Shaping a nanobody against a bacterial nucleotidyltransferase domain

A surface that mixes greasy patches with charged side chains asks two things of a binder: cover the nonpolar atoms, and offer partners to the charges that lose their water along the way. This site, on a bacterial polymerase beta nucleotidyltransferase domain-containing protein, is such a surface. A helical face carries leucines, an alanine and a tyrosine among acids and lysines, and a strand runs beside it. All structures and binding outcomes here are computed, and none has been measured.

The target sequence is: MLGLSETELLTLRKVFTKFDAIEEVILFGSRAFGTHQKASDVDLAIKGKNIDLDTLAKLKYILEEETNLPYFFDVVIYDKISDKALKMAIDEGGIKIYMQEFKYA

The starting binder, a nanobody of 120 residues, is: QVQLVESGGGLVQAGGSLRLSCAASGSSGPAYYMGWYRQAPGKQREVVATSVSNLPPNYADSVKGRFTISRDNDKNTVDLQMNNLKPEDTADYYCRAFSFDSSGVLKTYWGQGTQVTVSS

The two are predicted to dock like this:
Amino acid sequence: MLGLSETELLTLRKVFTKFDAIEEVILFGSRAFGTHQKASDVDLAIKGKNIDLDTLAKLKYILEEETNLPYFFDVVIYDKISDKALKMAIDEGGIKIYMQEFKYA
Amino acid sequence: QVQLVESGGGLVQAGGSLRLSCAASGSSGPAYYMGWYRQAPGKQREVVATSVSNLPPNYADSVKGRFTISRDNDKNTVDLQMNNLKPEDTADYYCRAFSFDSSGVLKTYWGQGTQVTVSS
């Protein structure tokens, strides 16, 4: 399912918890983009307040270089998507794999 | 569209040096991440050296002290200075960078590779 084991999903979530700005992560399929030969890619839409490009690049680096996961990770900041087809594909077919826990102030 | 072009490979005797260069074109700015990877015949591609913005370079244990990665933001290039080369450094060397596609997705791009052969 999703092409990811439960252990791999837990590894992803541990990485996401290191970034306070990341509130949700949505997995979406490369098939939504018409990509045809990236069976190893994992597509992630990142939701949160004030996510910047530095955070996105650090996340991608950690996922690709500091885990034992054998995947490339294609990542996008959800709120900065201007491609309506992509945003609709994520909204309609994306699977939420991480939500930051609410903390009482 | 981003293109990465490597140069500087060749045949060199053990103990020698080579300098690899990777030029990024089609991007409006320097890549946030650029790195050098290599793949020897029959082996998996492995990381050699990485340059992440505002962080010290990172190196594979097998090349520490012998290889140096450096970046020139004005020319949008990243170089790998390889000293004291050994036969086990023989591989295809690939440049890698992160860049955005037209939909705003941050993707990994690879160069075509440059062959390094170290003779004993």

Numbering is sequential along each chain and follows no antibody scheme. Initially, the binder's CDR1 covers the helical face, with Y32 on target L53 and A57, and Y33 on target Y61. In CDR3, R96 forms salt bridges with target E64 and E65, F98 lies against target K60 and Y61, and L106 hydrogen bonds, backbone to backbone, with target V75. Each round makes replacements in the best design so far and is compared with it.

In round 1, with S103R, the binder is expected to bind more tightly. This CDR3 serine hydrogen bonds to D83 in a target loop, whereas the arginine simply rests against it. Elsewhere, binder Y37 settles against target E65. A positive side chain may suit the acidic neighbor, but no salt bridge appears, so the contacts explain the gain only in part. S103R is kept.

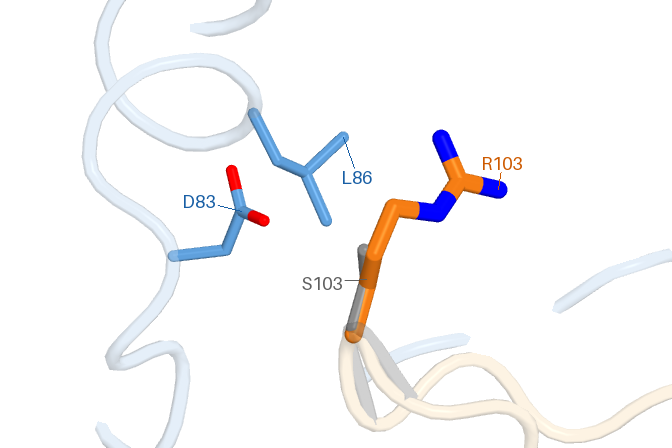
S103R beside target D83 and L86, with the old side chain in gray, the new one in orange and target residues in blue. Throughout, dashed lines are the polar contacts of just the one model drawn; only those that persist from model to model count as bonds in the text.

In round 2, with G104L in place, the binder is predicted to match the best design so far. The CDR3 glycine only grazes target V75 and V76, and leucine does the same while also brushing target K80. Binder T108 picks up contact with target F72, but the leucine itself seems to find little to bury. Glycine stays.

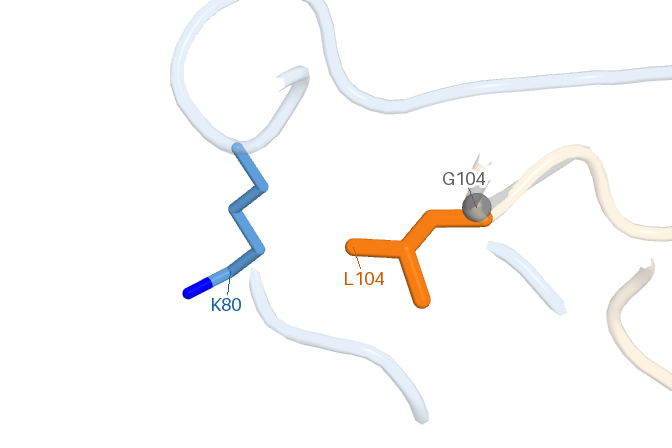
G104L, shown with target K80.

In round 3, Y33L+N54T+T108S strongly disfavors predicted binding. Beforehand, binder Y33 lies on target Y61, N54 in CDR2 has no consistent partner, and T108 in CDR3 hydrogen bonds to target K60 and E64. The variant cannot be placed reliably on the target, so its contacts are unknown and no single replacement can be blamed. All are discarded.

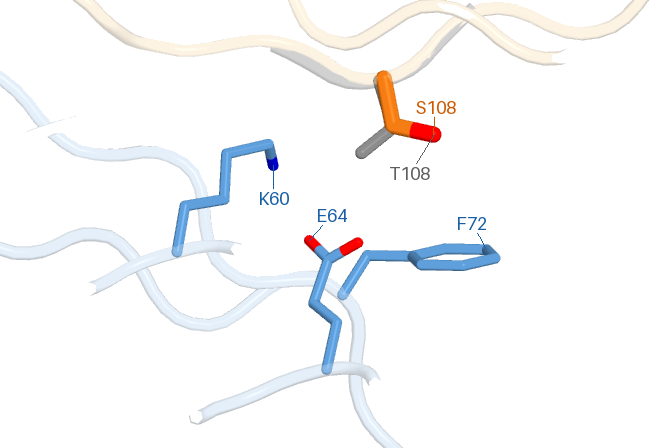
T108S near target K60, E64 and F72, with the variant laid onto the earlier design's pose.

In round 4, with F98Y+V105L+L106F, the binder is expected to bind less tightly. In CDR3, Y98 trades side-chain packing with target Y61 for a hydrogen bond to its backbone and contact with A57. L105 leaves target D74 and V76 for F28 and L86. F106 keeps the backbone bond to target V75 but stops nestling against that residue and reaches L53. Binder R103 also loses target D83. The larger side chains may pull the loop off the strand, though their separate effects are unknown. None is kept.

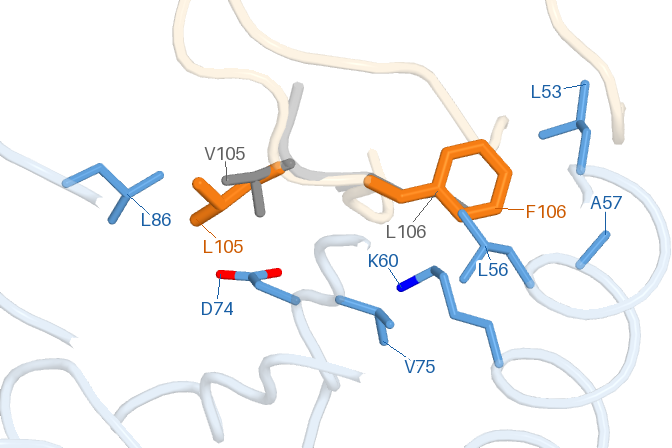
L106F and V105L among target L53, L56, A57, K60, D74, V75 and L86.

In round 5, with Y33L+T108D in place, the binder is predicted to fall far below the best design so far. Again no dependable complex emerges. Leucine removes the ring that meets target Y61, while aspartate puts a negative charge where threonine bonds to target E64. Either could do harm, although Y33L is shared with round 3. The pair is dropped.

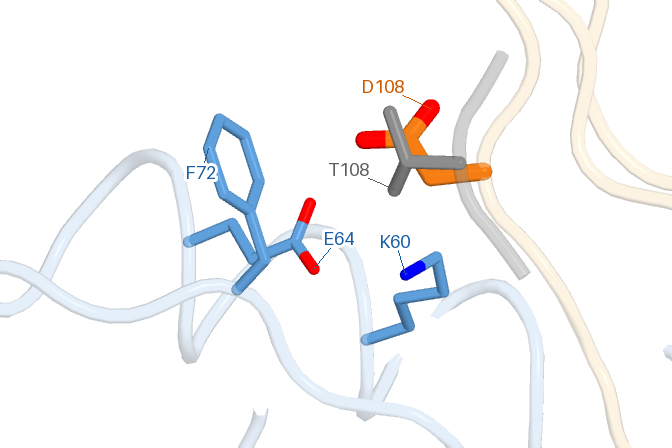
T108D with target K60, E64 and F72.

In round 6, F100L+V105I favors predicted binding. In CDR3, F100 covers target L53 and L56, and the smaller leucine keeps only L53. Isoleucine at binder position 105 holds valine's contacts with target D74 and V76 and extends to L86. Unlike the leucine of round 4, it keeps valine's branch near the backbone, a shape that suits strands and may let it reach farther without letting go. The credit cannot be divided, and both are carried forward.

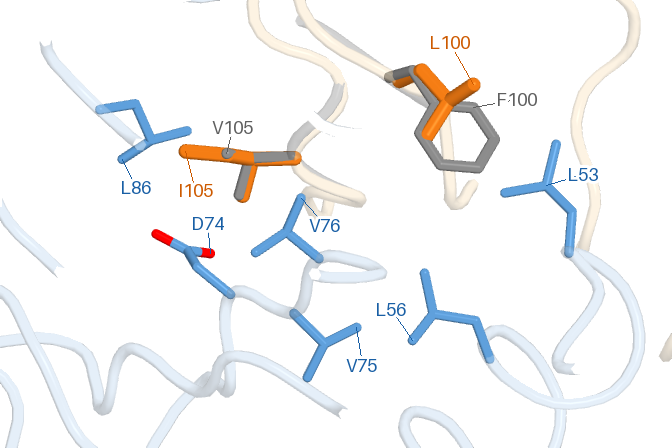
V105I and F100L with target L53, L56, D74, V75, V76 and L86.

In round 7, with N54T+T108S, the binder is expected to bind about as tightly. Binder position 54 still has no lasting contact. S108 only skims target K60 and E64, giving up threonine's hydrogen bonds and its contact with F72, and binder R96 comes near the like-charged target K60. The contacts do not explain why this costs so little. The result does point to Y33L as the likely problem in round 3. Neither replacement is adopted here.

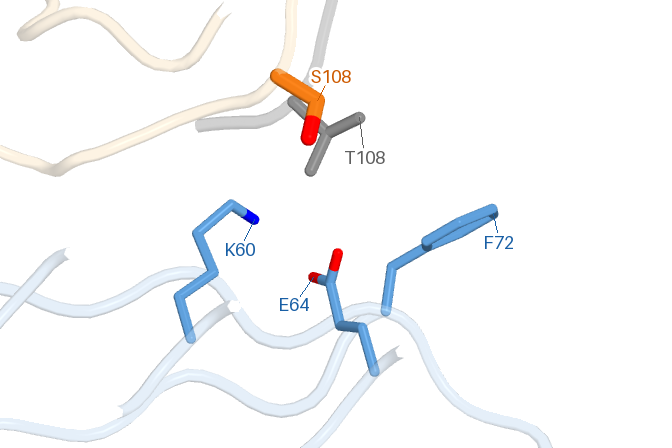
T108S beside target K60, E64 and F72.

In round 8, with Y33N in place, the binder is predicted to do far worse than the best design so far. The contact between binder Y33 and target Y61 gives way to a complex too uncertain to interpret. This replacement stands alone, so the tyrosine clearly matters to the prediction. Its broad ring probably supplies a surface that asparagine, and perhaps leucine, cannot. Y33 remains.

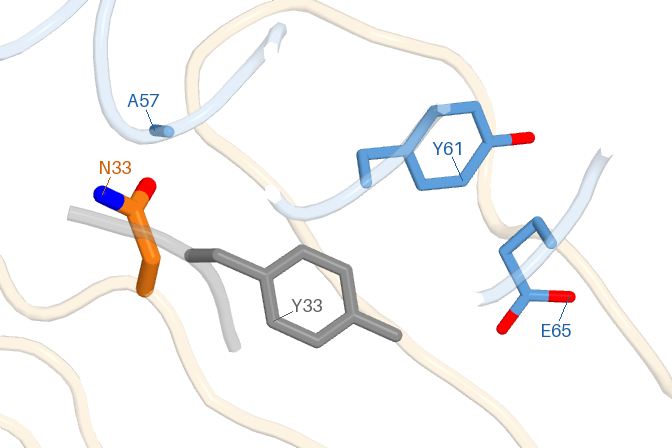
Y33N with target A57, Y61 and E65.

In round 9, T108I strongly disfavors predicted binding. Threonine hydrogen bonds to target K60 and E64 and touches F72, while the isoleucine variant has no trustworthy placement. Since serine is tolerated with those bonds faded, their loss alone is an unlikely cause. More plausibly, a larger, wholly nonpolar side chain fits badly among these charges. T108 stays.

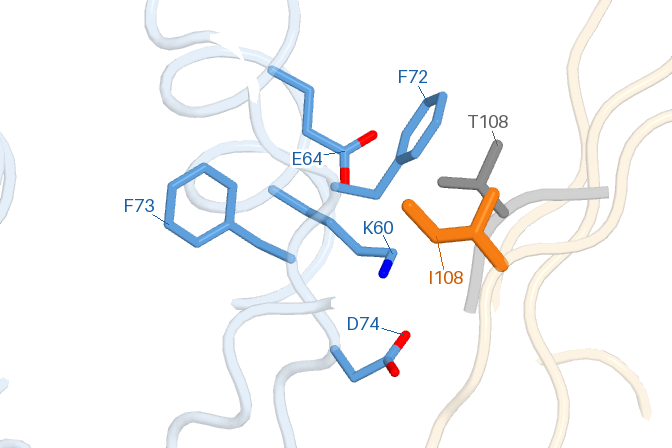
T108I among target K60, E64, F72, F73 and D74.

In round 10, with Y32L, the binder is expected to bind just as tightly. By now this CDR1 tyrosine rests only on target L53, and leucine does likewise. A nonpolar contact seems sufficient here, with no need for a ring. The best design so far is unchanged.

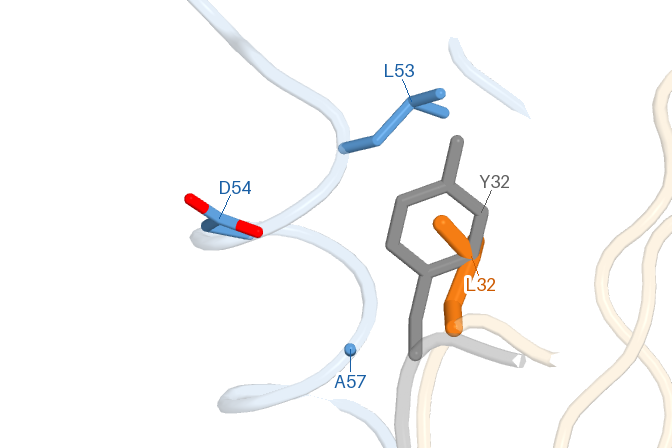
Y32L near target L53, D54 and A57.

In round 11, with G104L in place, the binder is again predicted to match the best design so far, which now includes F100L+V105I. Like glycine, leucine scarcely meets target V75 and V76, and it adds only a glancing touch on K80. The new neighbor in the loop evidently gives it no more to do, and it is left out.

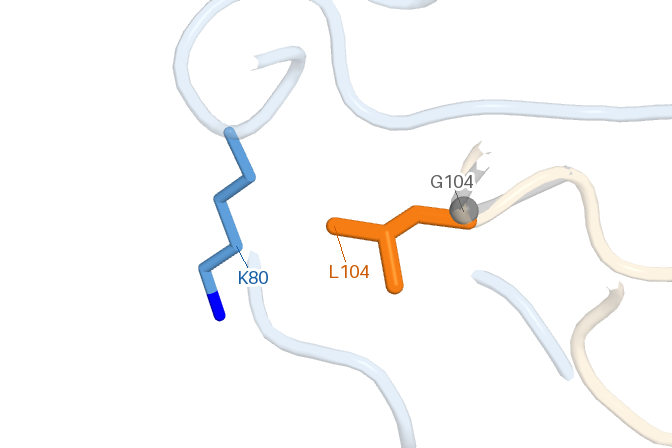
G104L next to target K80.

In round 12, P56L+F98M strongly disfavors predicted binding. Binder position 56, in CDR2, stays clear of the target with either residue. M98 keeps phenylalanine's contacts with target A57, K60 and Y61, and binder Y32 and L106 even gain contacts on the helical face. None of this accounts for the drop. Losing a rigid ring or proline's restraint on the backbone might. Both replacements are set aside.

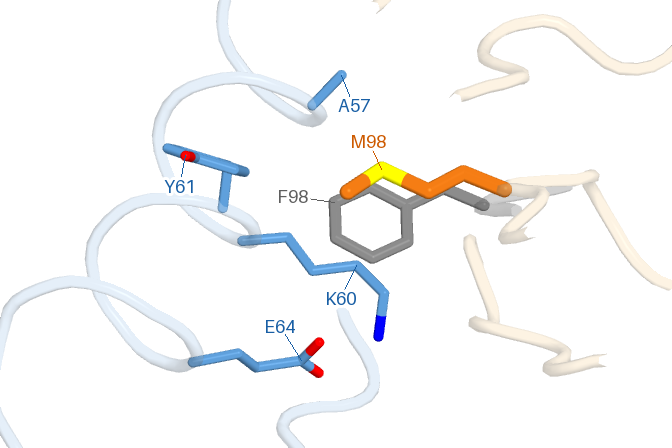
F98M with target A57, K60, Y61 and E64.

In round 13, with S28I+V52I+F98M, the binder is expected to bind far less tightly. Binder positions 28 in CDR1 and 52 in CDR2 make no stable contact before or after. M98 retains target K60 and Y61 but loses A57. F98M is common to this round and the previous one, suggesting that a flexible chain is a poor substitute for the flat ring, though it is not isolated. Nothing is kept.

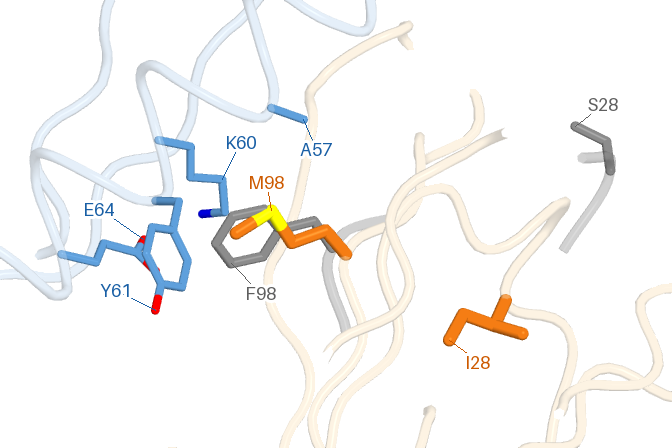
F98M and S28I, with target A57, K60, Y61 and E64.

In round 14, with K107N in place, the binder is predicted to fall well short of the best design so far. The CDR3 lysine lies along target D74 and forms a salt bridge with it. Asparagine, shorter and neutral, only brushes target D74 and K60. Both reach and positive charge probably matter at this strand, and K107 stays.

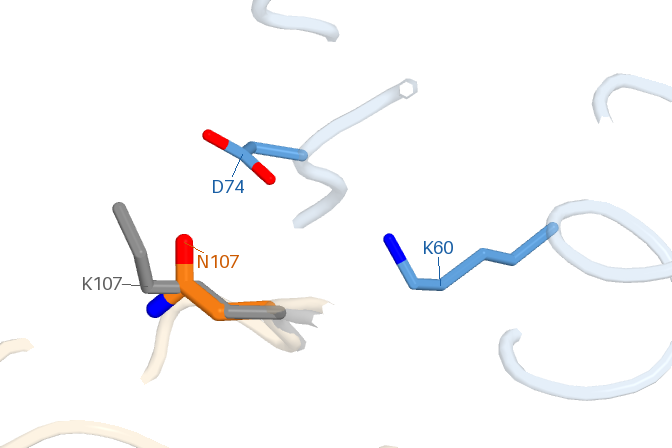
K107N with target K60 and D74.

In round 15, F98D strongly disfavors predicted binding. Phenylalanine covers target A57, K60 and Y61, whereas aspartate makes only faint contact with K60. Binder T108 also loses its hydrogen bond to target E64, although Y32 regains target A57. The patch appears to need nonpolar cover, which a small acid cannot give even with a lysine nearby. F98 is retained.

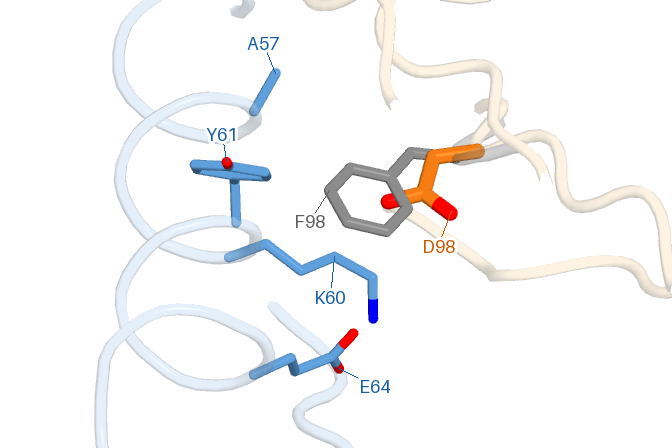
F98D among target A57, K60, Y61 and E64.

In round 16, with Y32L+V52I+N54T, the binder is expected to bind more tightly. L32 keeps target L53, and two previously idle CDR2 positions engage: I52 lies against target A57 and Y61, and T54 hydrogen bonds to target D54. Binder F98 gives up target A57. Neither I52 nor T54 reached the target in earlier combinations, so the set may work together, perhaps because the smaller residue 32 lets CDR2 approach. All three are carried forward.

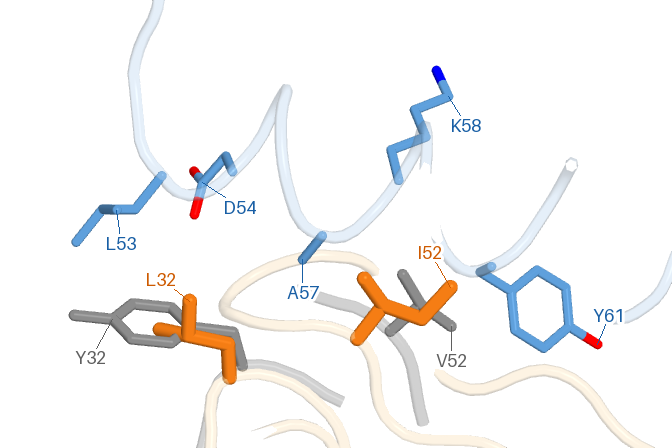
Y32L and V52I with target L53, D54, A57, K58 and Y61.

In round 17, with S53G in place, the binder is predicted to outperform the best design so far. This CDR2 serine now touches and hydrogen bonds to target D54, which glycine hardly meets. However, binder T54 gains a backbone hydrogen bond to that aspartate, while binder L100 leaves target L53. Removing the side chain probably gives the loop room or flexibility to present its backbone. S53G is kept.

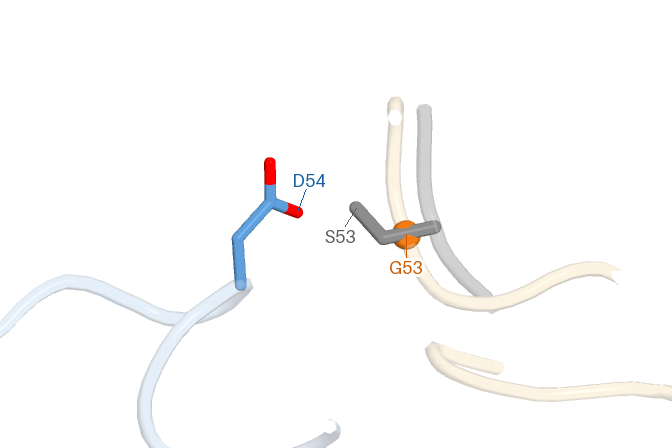
S53G beside target D54.

In round 18, T54R+L106S+K107R strongly disfavors predicted binding. Binder R54 swaps threonine's close contact and hydrogen bonds with target D54 for a salt bridge. R107 preserves the salt bridge to target D74. S106 keeps the backbone pairing with target V75 and adds a side-chain bond to that backbone, but loses leucine's nonpolar contacts with L56, A57 and V75. Uncovering that patch is a likely cost, though T54R may contribute too. The set is discarded.

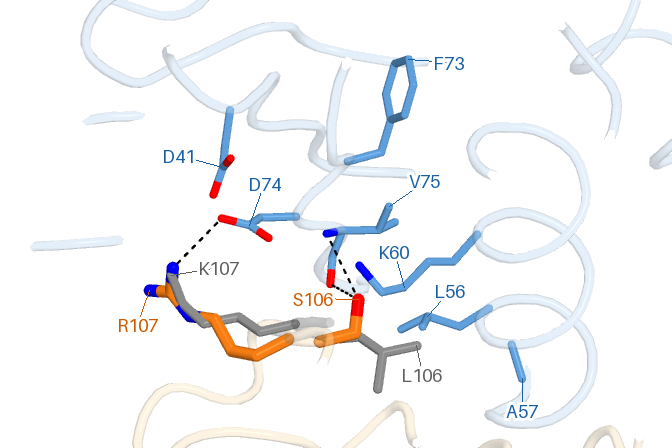
L106S and K107R with target D41, L56, A57, K60, F73, D74 and V75.

In round 19, with G53A, the binder is expected to bind less tightly. Alanine presses on target D54, which glycine only grazes, and binder L55 and L100 gain contact with target K58 and L53, respectively. Yet binder T54 loses its backbone hydrogen bond to target D54. That bond is absent with both serine and alanine, suggesting that even a methyl group hinders it. Glycine stays.

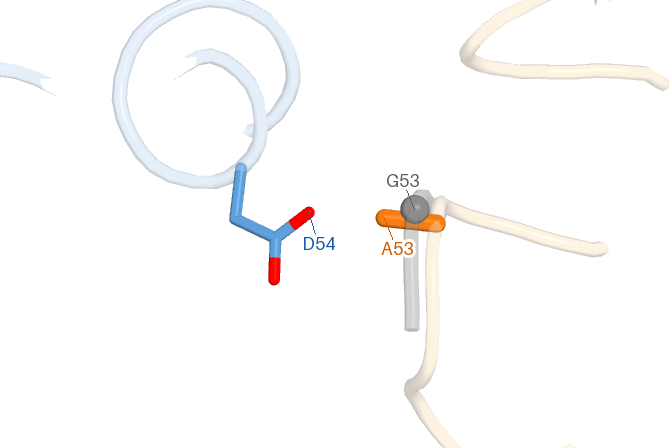
G53A next to target D54.

The best design overall comes from round 17 and carries Y32L+V52I+S53G+N54T+F100L+S103R+V105I. It is predicted to bind far better than the starting nanobody, with a confidently modelled interface.

Its sequence is: QVQLVESGGGLVQAGGSLRLSCAASGSSGPALYMGWYRQAPGKQREVVATSIGTLPPNYADSVKGRFTISRDNDKNTVDLQMNNLKPEDTADYYCRAFSLDSRGILKTYWGQGTQVTVSS

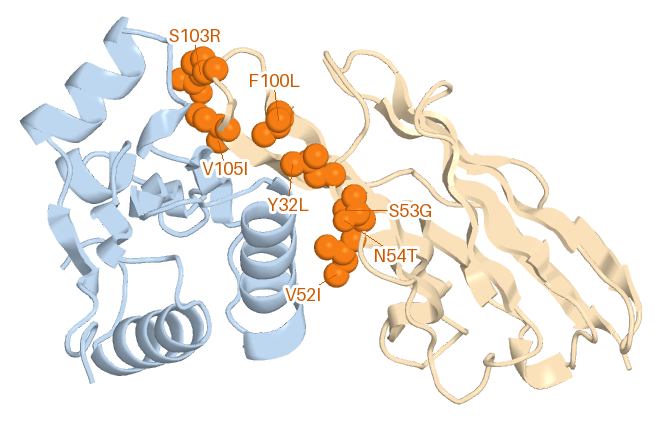
The final complex, with the target in pale blue, the binder in pale orange and side chains that differ from the start as orange spheres.

Against this target, the predictions favor nonpolar cover bordered by well-placed polar groups. On the helical face, they favor aromatic rings at binder positions 33 and 98 against target Y61, and leucine at 106 over target L56, A57 and V75, with its backbone paired to the strand. Isoleucines at binder positions 52 and 105 extend this cover, though each is supported only in combination. Binder position 32 accepts leucine or tyrosine, and leucine at 104 adds nothing over glycine.

Around that core, the predictions favor a long, positive side chain at binder position 107 for target D74, arginine at 103 near target D83, and a small hydroxyl-bearing residue at 108 by target K60 and E64. Binder R96 and Y37 meet the target's glutamates in the final design but are never varied. At target D54, the preferred arrangement is binder G53 followed by T54, which offers both its side chain and its backbone. The changes to avoid are removing either key ring, neutralizing position 107, putting greasy bulk at 108 or a side chain at 53, and probably shrinking L106 or enlarging several CDR3 residues at once.